# Substitutions in a minibinder against a Bacteroidota methyltransferase domain protein

The most distinctive residue of the site was a phenylalanine, the middle of three consecutive aromatic residues in a target loop. The target was a methyltransferase domain protein from Bacteroidota, and the binder was a 71-residue minibinder that faced it with two helices. All structures and binding effects described here were computed, not measured.

Target sequence: MFCPLCNNVNTEVFQEVNSKLYYKCYNCDLIFLDKAHYLNQEEEKKRYNFHQNSLENQGYIDFLSQLINPLKEFLKPTFQGLDFGCGPNSVLAQLMNQYGFSCDFYDPYFFPKLVKNKTYNFITATECFEHFFEPKKEIELLISLLKPNSYLGIMTELLADESNFKNWYYIKDPSHVCFYSLKSFEFLCKKYGFKMLYTDKKRVVILIYQGV

Starting binder sequence: QRILTPEEVLRRFPSRRRQALEQAEDVAEERAAAGGRGSPEERERQERLYMAGLNVLQSIARLLREALRAQ

Predicted starting complex, target first:
């Protein structure tokens, strides 16, 4: 079994939970779901809720602020950003606009067209890394959209304690296919030339892309 | 989250409004080019894109209404 993040063959069965088989990559520390259990496009689409992810939902704003608050301290007023995986309402891009930052938005289902030949000073990716069927391809796309010395802000629940994996609420969502640890992001930093600037060790990781 | 002034809304959101309007334009062009021959899947995709663009435009309009009321 090839790891979908690093393409290494050093993967082993990790656990079976509720008839779903999970693998662990010992090169990059990713835990990932067997492709046999992936949702098809129609099943994945049903998980979207237009009204839940909106500016009218203060809980959602508070959730996004866990990334936005530390991220904005690294940004200059002239920076241009992209919210990658923005959802149907592009809420994070709206919040960044309210803080005075230009922020474009992309989502494969709702806003699938990237601005041609544009690269960004910051990219946010919230609640999307765990859904990447091909995380290597998606991360390389993100890198192609970053300027050198530019920021990538990620929000995805981090696996800290593997002994609790089978009881972890994050695996209960059928659309969650990849599960990252801090070691996974440390691997990504070494592989792609990022440096980790901030983490809450729970769900927020802020990287700077050094351009090498 | 503070309420923006009407000037701030109009100044800060023109690129988002343009992006949403361009998507609506693209869907309209695709529908015209297809002449009604698109698959059910293609028509669903087009409706999804149209509704997503409309949501962005509505959120900007909502922010402007709130800013005008707060004056």
């Amino acid at each position: 079994m090839f790891c979908p993040l690093c393409n290494n063959v050093n993967t082993e069965v990790f656990q079976e939970v509720n008839s779903k088989l999970y693998y662990k990559c010992y090169n990059c520390d990713l835990i990932f779901l067997d492709k046999a259990h992936y949702l098809n496009q129609e099943e994945e689409k049903k998980r979207y809720n237009f009204h839940q992810n909106s500016l009218e939902n203060q809980g959602y704003i508070d959730f996004l602020s866990q990334l936005i608050n530390p991220l904005k301290e690294f940004l200059k007023p002239t920076f241009q950003g992209l919210d990658f995986g923005c959802g149907p309402n592009s809420v994070l891009a709206q919040l960044m606009n309210q803080y005075g930052f230009s922020c474009d938005f992309y989502d494969p289902y709702f806003f699938p067209k990237l601005v041609k030949n544009k690269t960004y000073n910051f990219i946010t990716a919230t609640e999307c890394f765990e859904h990447f069927f091909e995380p290597k391809k998606e991360i390389e796309l993100l890198i192609s959209l970053l300027k050198p010395n530019s920021y990538l802000g990620i929000m995805t629940e981090l696996l800290a304690d593997e002994s609790n994996f089978k009881n972890w609420y994050y695996i209960k969502d059928p659309s969650h296919v990849c599960f990252y640890s801090l070691k996974s992001f440390e691997f990504l930093c070494k592989k792609y030339g990022f440096k980790m600037l901030y983490t809450d060790k729970k769900r927020v990781v802020i990287l700077i892309y050094q351009g090498v | 989250q503070r309420i923006l002034t009407p000037e701030e809304v109009l100044r800060r959101f023109p690129s988002r409004r343009r992006q949403a309007l361009e998507q609506a334009e693209d869907v309209a062009e695709e529908r015209a080019a297809a002449g009604g021959r698109g698959s059910p899947e293609e028509r669903e995709r087009q409706e999804r894109l149209y509704m997503a663009g409309l949501n962005v435009l509505q959120s900007i309009a909502r922010l402007l209404r709130e800013a005008l009321r707060a004056q």

Each design carried one substitution and was compared with the template, the best design up to that point.

## 1. p.Ala52Leu

Following p.Ala52Leu, the complex showed impaired predicted binding. Binder Ala52, in helix 2, had rested against target Phe110 and Phe111, and with leucine there the binder could not be placed reliably. The rings probably left room for little more than a methyl group.

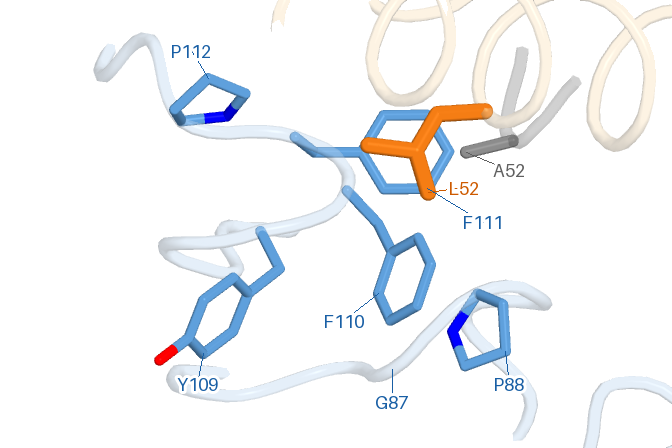
The p.Ala52Leu variant is laid onto the template's pose, with the old side chain gray, the new one orange, and target residues, including Phe110 and Phe111, blue. Throughout, dashed lines are the polar contacts of just the one model drawn; the text goes by what most predictions agree on, which may be fewer bonds.

## 2. p.Phe13Tyr

Under p.Phe13Tyr, the modelled affinity hardly moved, and the template stayed. Either ring at this helix 1 position lay against target Gln94 and Asn97, while binder Gln19 gained a contact with target Asp104. The added hydroxyl found no hydrogen-bond partner on the target, so the ring itself seemed to do the work.

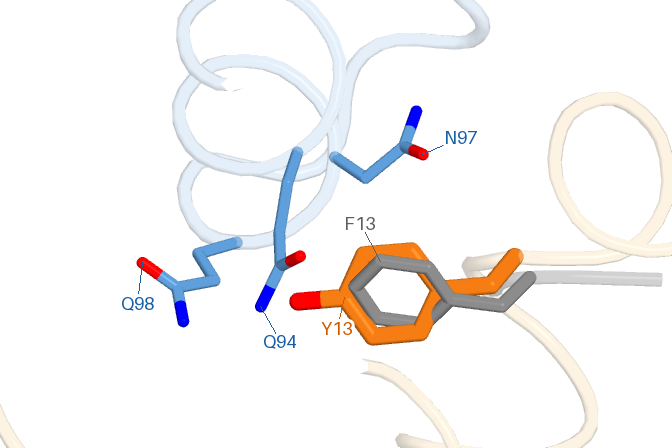
The p.Phe13Tyr site is shown with target Gln94, Asn97 and Gln98.

## 3. p.Arg62Lys

Here p.Arg62Lys raised predicted binding substantially, and this design became the template. Lysine kept the salt bridge from helix 2 to target Glu56, and binder Phe13 gained packing against target Gln98. The compact ammonium group may have suited Glu56 better than the broad guanidinium, but the contacts did not account for so large a gain.

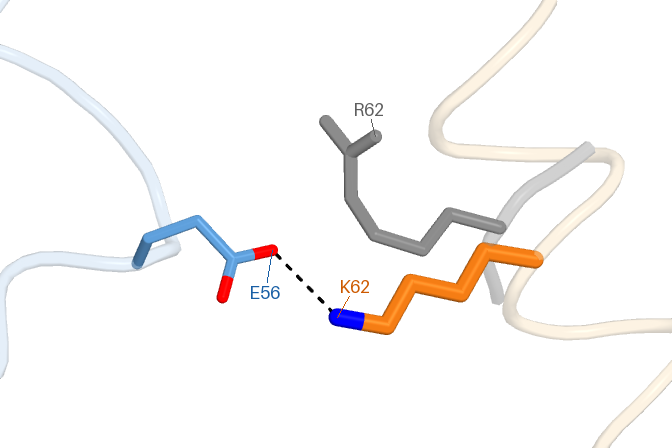
The p.Arg62Lys site is shown with target Glu56.

## 4. p.Gln19Trp

Following p.Gln19Trp, computed binding was severely impaired. Binder Gln19, in helix 1, had packed against target Phe105 and hydrogen-bonded to its backbone. The variant gave no dependable binding geometry, perhaps because a rigid indole could neither fit the space nor reproduce the amide's bond.

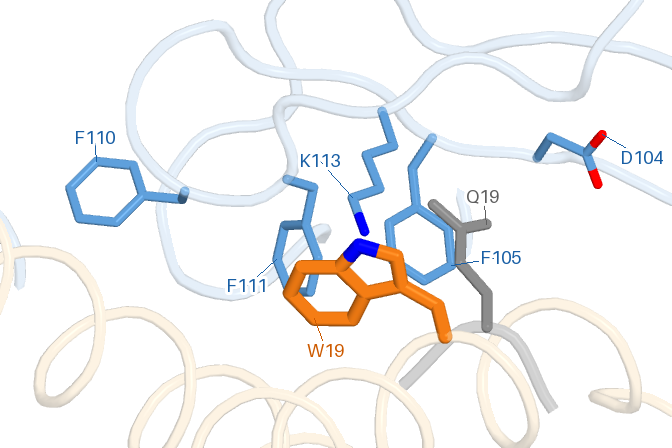
The p.Gln19Trp variant is laid onto the template's pose near target Asp104, Phe105 and Phe111.

## 5. p.Ala52Leu

Under p.Ala52Leu, now on the Lys62 template, the predicted affinity moved sharply downward. Where alanine had fitted against target Phe110 and Phe111, leucine again left the binder's placement uncertain. The improvement farther along helix 2 apparently could not compensate for crowding at the aromatic loop.

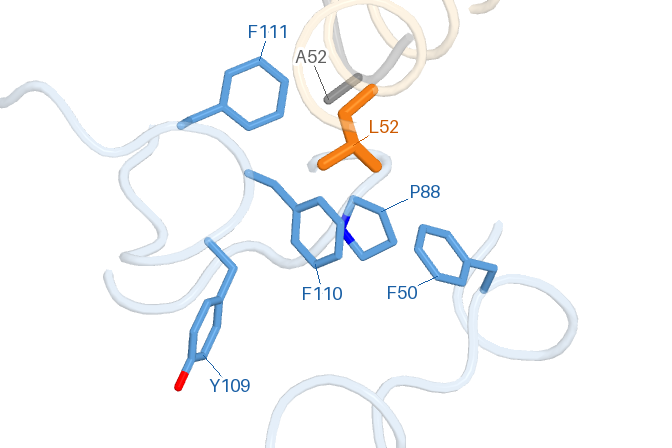
The p.Ala52Leu variant is laid onto the template's pose near target Phe50, Pro88, Phe110 and Phe111.

## 6. p.Gln19Met

Here p.Gln19Met lowered modelled binding. Methionine lay against target Asp104 and Phe105, and binder Arg48 gained packing with target Lys45, but the hydrogen bond to the Phe105 backbone was gone. Together with the tryptophan result, this suggested that nonpolar contact was a poor exchange for glutamine's amide.

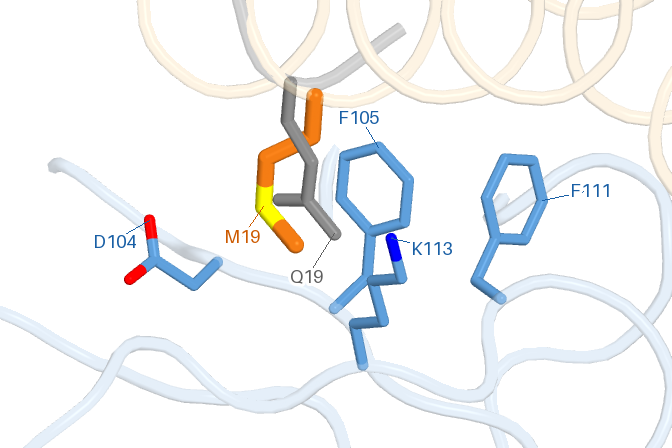
The p.Gln19Met site is shown with target Asp104, Phe105, Phe111 and Lys113.

## 7. p.Asp26Glu

Following p.Asp26Glu, the complex showed weaker predicted binding. The salt bridge from helix 1 to target Lys113 survived, but binder Phe13 lost touch with target Gln98. Accommodating an extra methylene within the same ion pair may have nudged the helix.

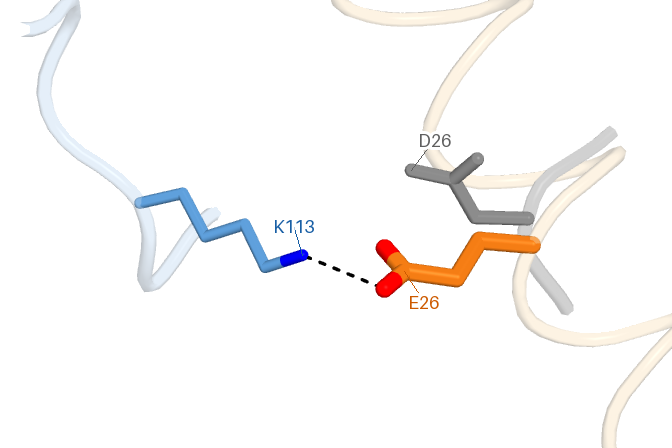
The p.Asp26Glu site is shown with target Lys113.

## 8. p.Ser59Gln

Under p.Ser59Gln, the computed affinity moved downward. Binder Ser59, in helix 2, had hydrogen-bonded to target Gln94, whereas glutamine only packed against that residue and target Leu55. Elsewhere, binder Phe13 lost target Gln98, binder Arg48 gained packing with target Lys45, and binder Glu44 approached the like charge of target Glu42. Glutamine was probably too long to put its polar group where the hydroxyl had been.

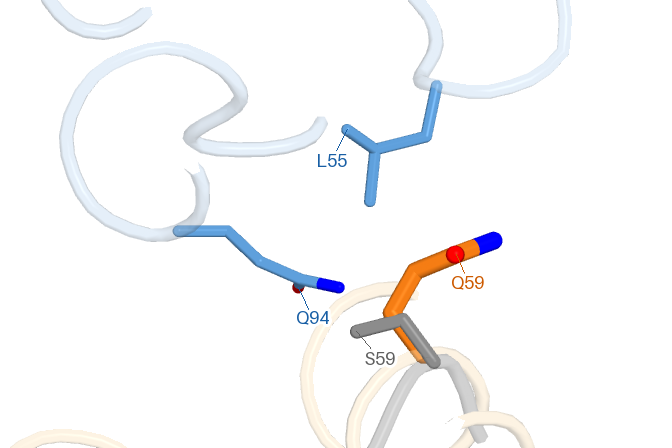
The p.Ser59Gln site is shown with target Leu55 and Gln94.

## 9. p.Ser59Val

Here p.Ser59Val lowered predicted binding greatly. No trustworthy arrangement of the complex emerged, so the new contacts could not be read. Valine's branched, nonpolar side chain had no means of replacing the hydrogen bond to target Gln94, and both substitutions at this position pointed to a need for a small polar group.

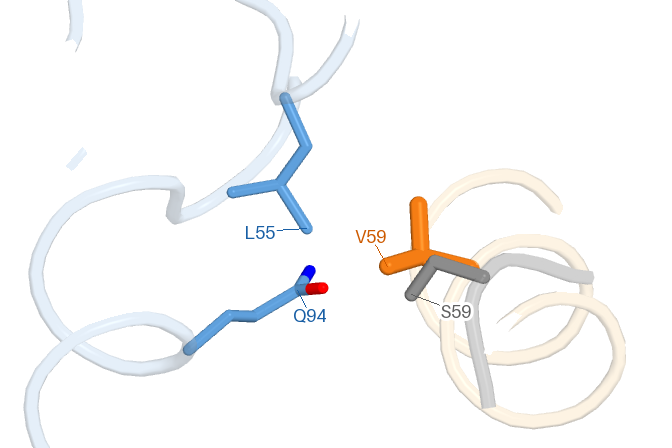
The p.Ser59Val variant is laid onto the template's pose beside target Leu55 and Gln94.

## 10. p.Arg16Gln

Following p.Arg16Gln, modelled binding was essentially unchanged, and the template kept arginine. From helix 1, Arg16 had hydrogen-bonded to the target backbone at Asn89 and Ser90 and to the side chains of Ser90 and Gln94. Glutamine bonded to target Ser90 and Asn97 and preserved the packing against Gln94 and Phe105. Binder Leu4 also gained contact with target Gln98, while binder Glu44 neared target Glu42. One polar network seemed able to replace another, even without the positive charge.

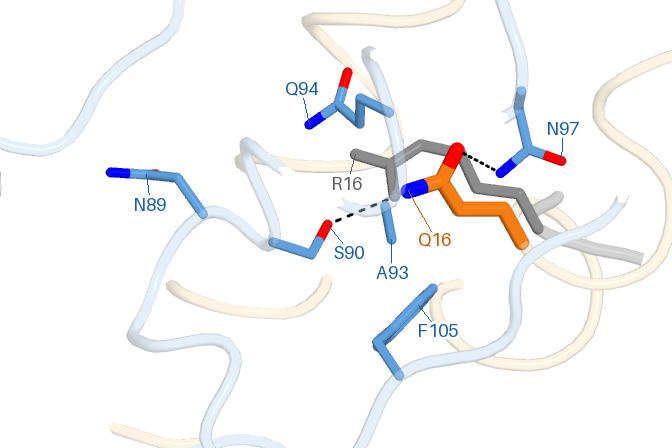
The p.Arg16Gln site is shown with target Asn89, Ser90, Gln94, Asn97 and Phe105.

## 11. p.Gly53Ala

Under p.Gly53Ala, the predicted affinity moved upward, and the substitution joined Lys62 in the template. Both glycine and alanine only grazed target Phe111, so the contacts offered no explanation. Alanine, with its higher helix propensity, may have steadied helix 2 beside the aromatic loop.

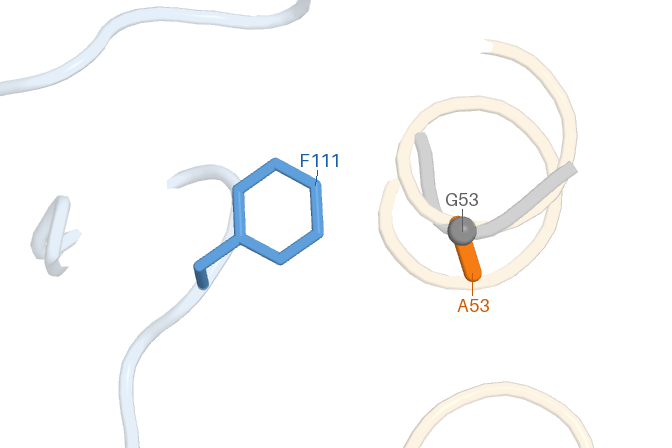
The p.Gly53Ala site is shown with target Phe111.

## 12. p.Leu49Thr

Here p.Leu49Thr lowered computed binding. Binder Leu49, in helix 2, had covered target Phe110 and Pro112. Threonine kept the Phe110 contact and added a hydrogen bond to its backbone, but no longer reached Pro112. The bonds from binder Gln23 to that same backbone and from binder Asn55 to target Asn89 also disappeared. The new bond apparently did not repay these losses.

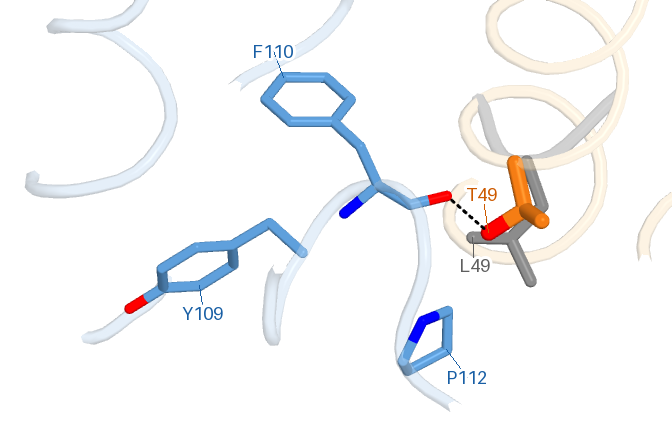
The p.Leu49Thr site is shown with target Tyr109, Phe110 and Pro112.

## 13. p.Asp26Ala

Following p.Asp26Ala, the complex showed greatly impaired predicted binding. Alanine gave up the salt bridge to target Lys113 and made no lasting contact in its place. Binder Phe13 also lost target Gln98, and binder Arg16 lost its bond to the backbone of target Asn89. The ion pair seemed to position helix 1, a job aspartate did better than glutamate.

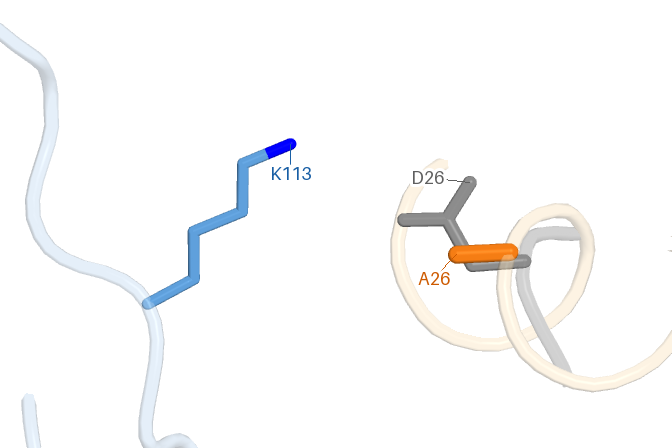
The p.Asp26Ala site is shown with target Lys113.

## 14. p.Arg48Glu

Under p.Arg48Glu, the modelled affinity stayed about level, and the substitution was not kept. Binder Arg48, in helix 2, had sat near the like charge of target Lys45 while bonding to the Tyr109 backbone and leaning on Phe110. Glutamate traded these for a salt bridge with Lys45, and binder Arg45 took over the Tyr109 bond. However, binder Glu44 lost its own bridge to Lys45, and binder Asn55 lost its bond to target Asn89. Gains and losses probably cancelled.

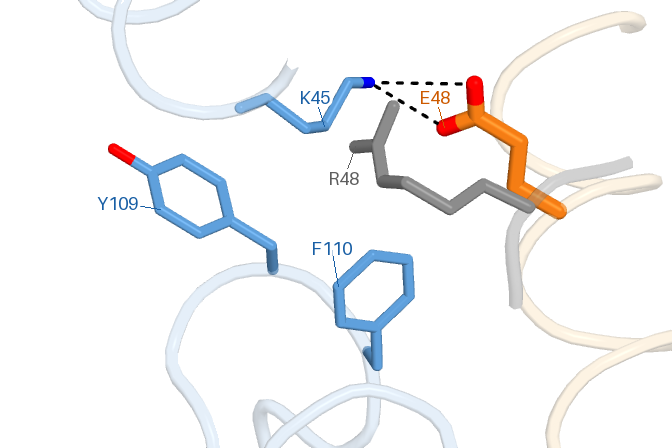
The p.Arg48Glu site is shown with target Lys45, Tyr109 and Phe110.

## 15. p.Arg16Asp

Here p.Arg16Asp lowered predicted binding. Aspartate bonded to target Asn97 and still touched Phe105, and binder Ser15 gained a bond to target Asp104, but arginine's links to target Asn89, Ser90 and Gln94 were gone. Since glutamine had been tolerated, short reach or negative charge was a likelier cause than the loss of positive charge.

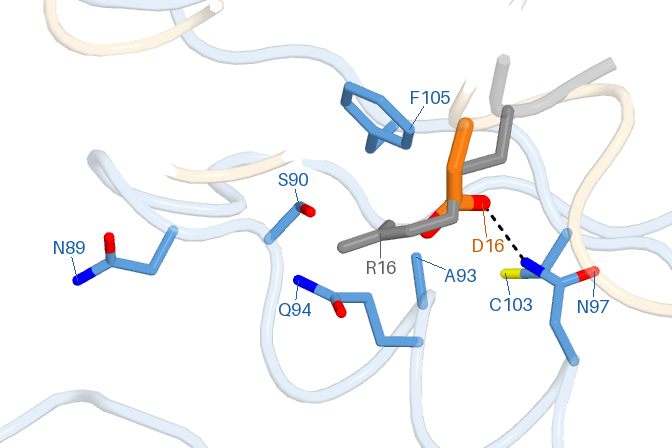
The p.Arg16Asp site is shown with target Asn89, Ser90, Gln94, Asn97 and Phe105.

## 16. p.Leu4Ser

Following p.Leu4Ser, computed binding was impaired. Leu4, in the binder's N-terminal loop, had rested on target Gln98, whereas serine held no persistent contact. Binder Arg12 lost its bond to the Gln98 backbone, although binder Asn55 gained packing against target Asn89. The leucine may have helped seat this end of the binder.

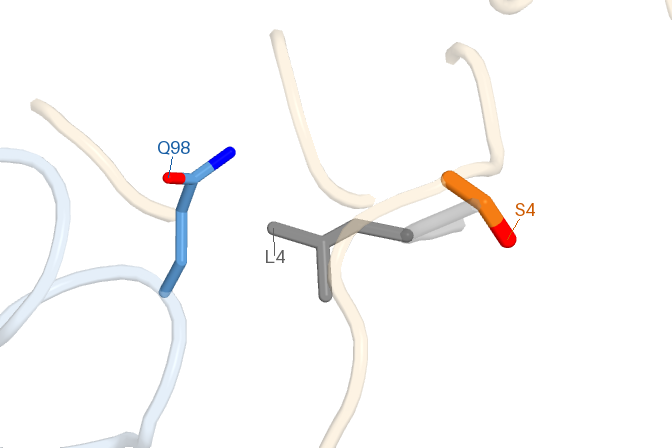
The p.Leu4Ser site is shown with target Gln98.

## 17. p.Arg12Glu

Under p.Arg12Glu, the predicted affinity fell steeply. Binder Arg12, in helix 1, had hydrogen-bonded to the backbone of target Gln98 and lain across Gly100, while glutamate merely brushed Asn97 and Gly100. A target helix ended here, and its exposed carbonyls probably welcomed a positively charged donor and repelled a carboxylate.

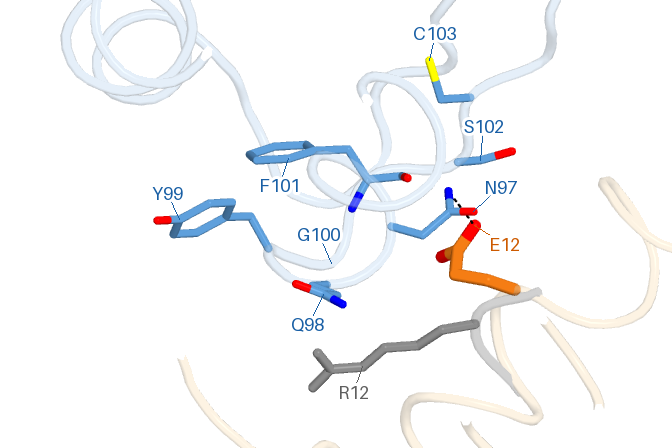
The p.Arg12Glu site is shown with target residues Asn97 through Cys103.

## 18. p.Val27Ile

Here p.Val27Ile raised modelled binding, and this design became the template. Neither residue at this helix 1 position made sustained contact with the target, so the interface did not explain the gain. The extra carbon may have improved packing within the binder.

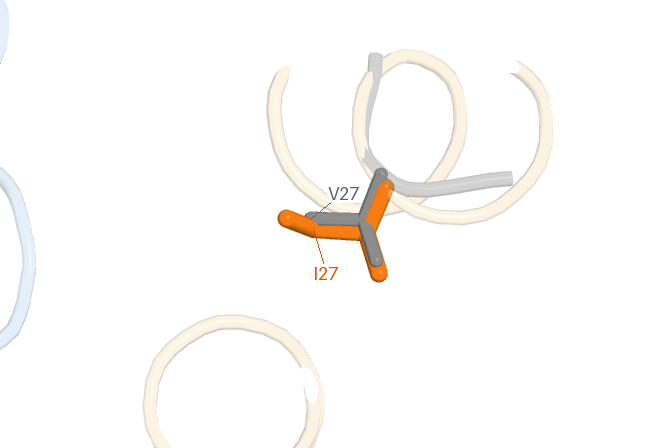
The p.Val27Ile site is shown with no target residue close enough to be drawn.

## The final design and what the target wanted

The last design was the best overall. It carried p.Arg62Lys, p.Gly53Ala and p.Val27Ile, and was predicted to bind far better than the starting binder, through a confidently modelled interface.

Final binder sequence: QRILTPEEVLRRFPSRRRQALEQAEDIAEERAAAGGRGSPEERERQERLYMAALNVLQSIAKLLREALRAQ

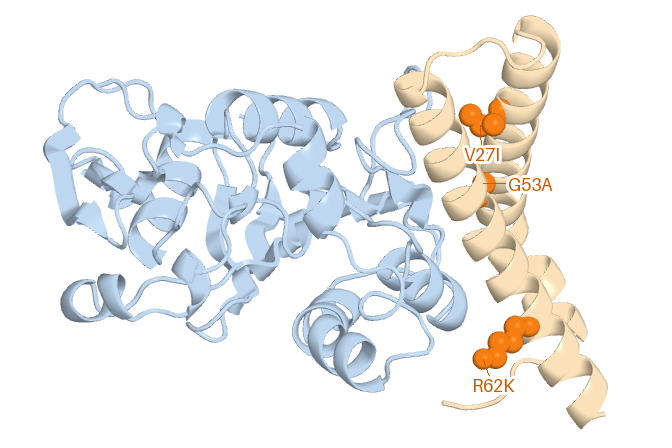
The whole final complex is shown with the target pale blue, the binder pale orange, and the side chains changed by p.Val27Ile, p.Gly53Ala and p.Arg62Lys as orange spheres.

On binder helix 2, the predictions favored a close nonpolar fit to the aromatic loop, with Leu49 spanning target Phe110 and Pro112 and a small Ala52 against Phe110 and Phe111. Farther along, they favored serine at 59 for target Gln94 and lysine at 62 for target Glu56. Binder Asn55 and Val56 also met the target, as did Gln23 on helix 1, but these were never varied.

Along binder helix 1, the predictions favored polar groups of suitable reach: Arg12 and Gln19 for the target backbone, arginine or glutamine at 16 for the surface around target Ser90, and aspartate at 26 for target Lys113. Either phenylalanine or tyrosine served at binder position 13, just as arginine or glutamate did at 48 on the other helix. Outside the main contacts, binder Leu4, Ile27 and Ala53 were preferred, possibly because they steadied the binder.

The predictions argued against bulk at binder positions 19, 52 and 59, against acids at 12 and 16, and against small polar replacements for the leucines at 4 and 49. They also disfavored lengthening or removing the acid at 26, and trading the hydrogen bonds at 19 and 59 for extra packing.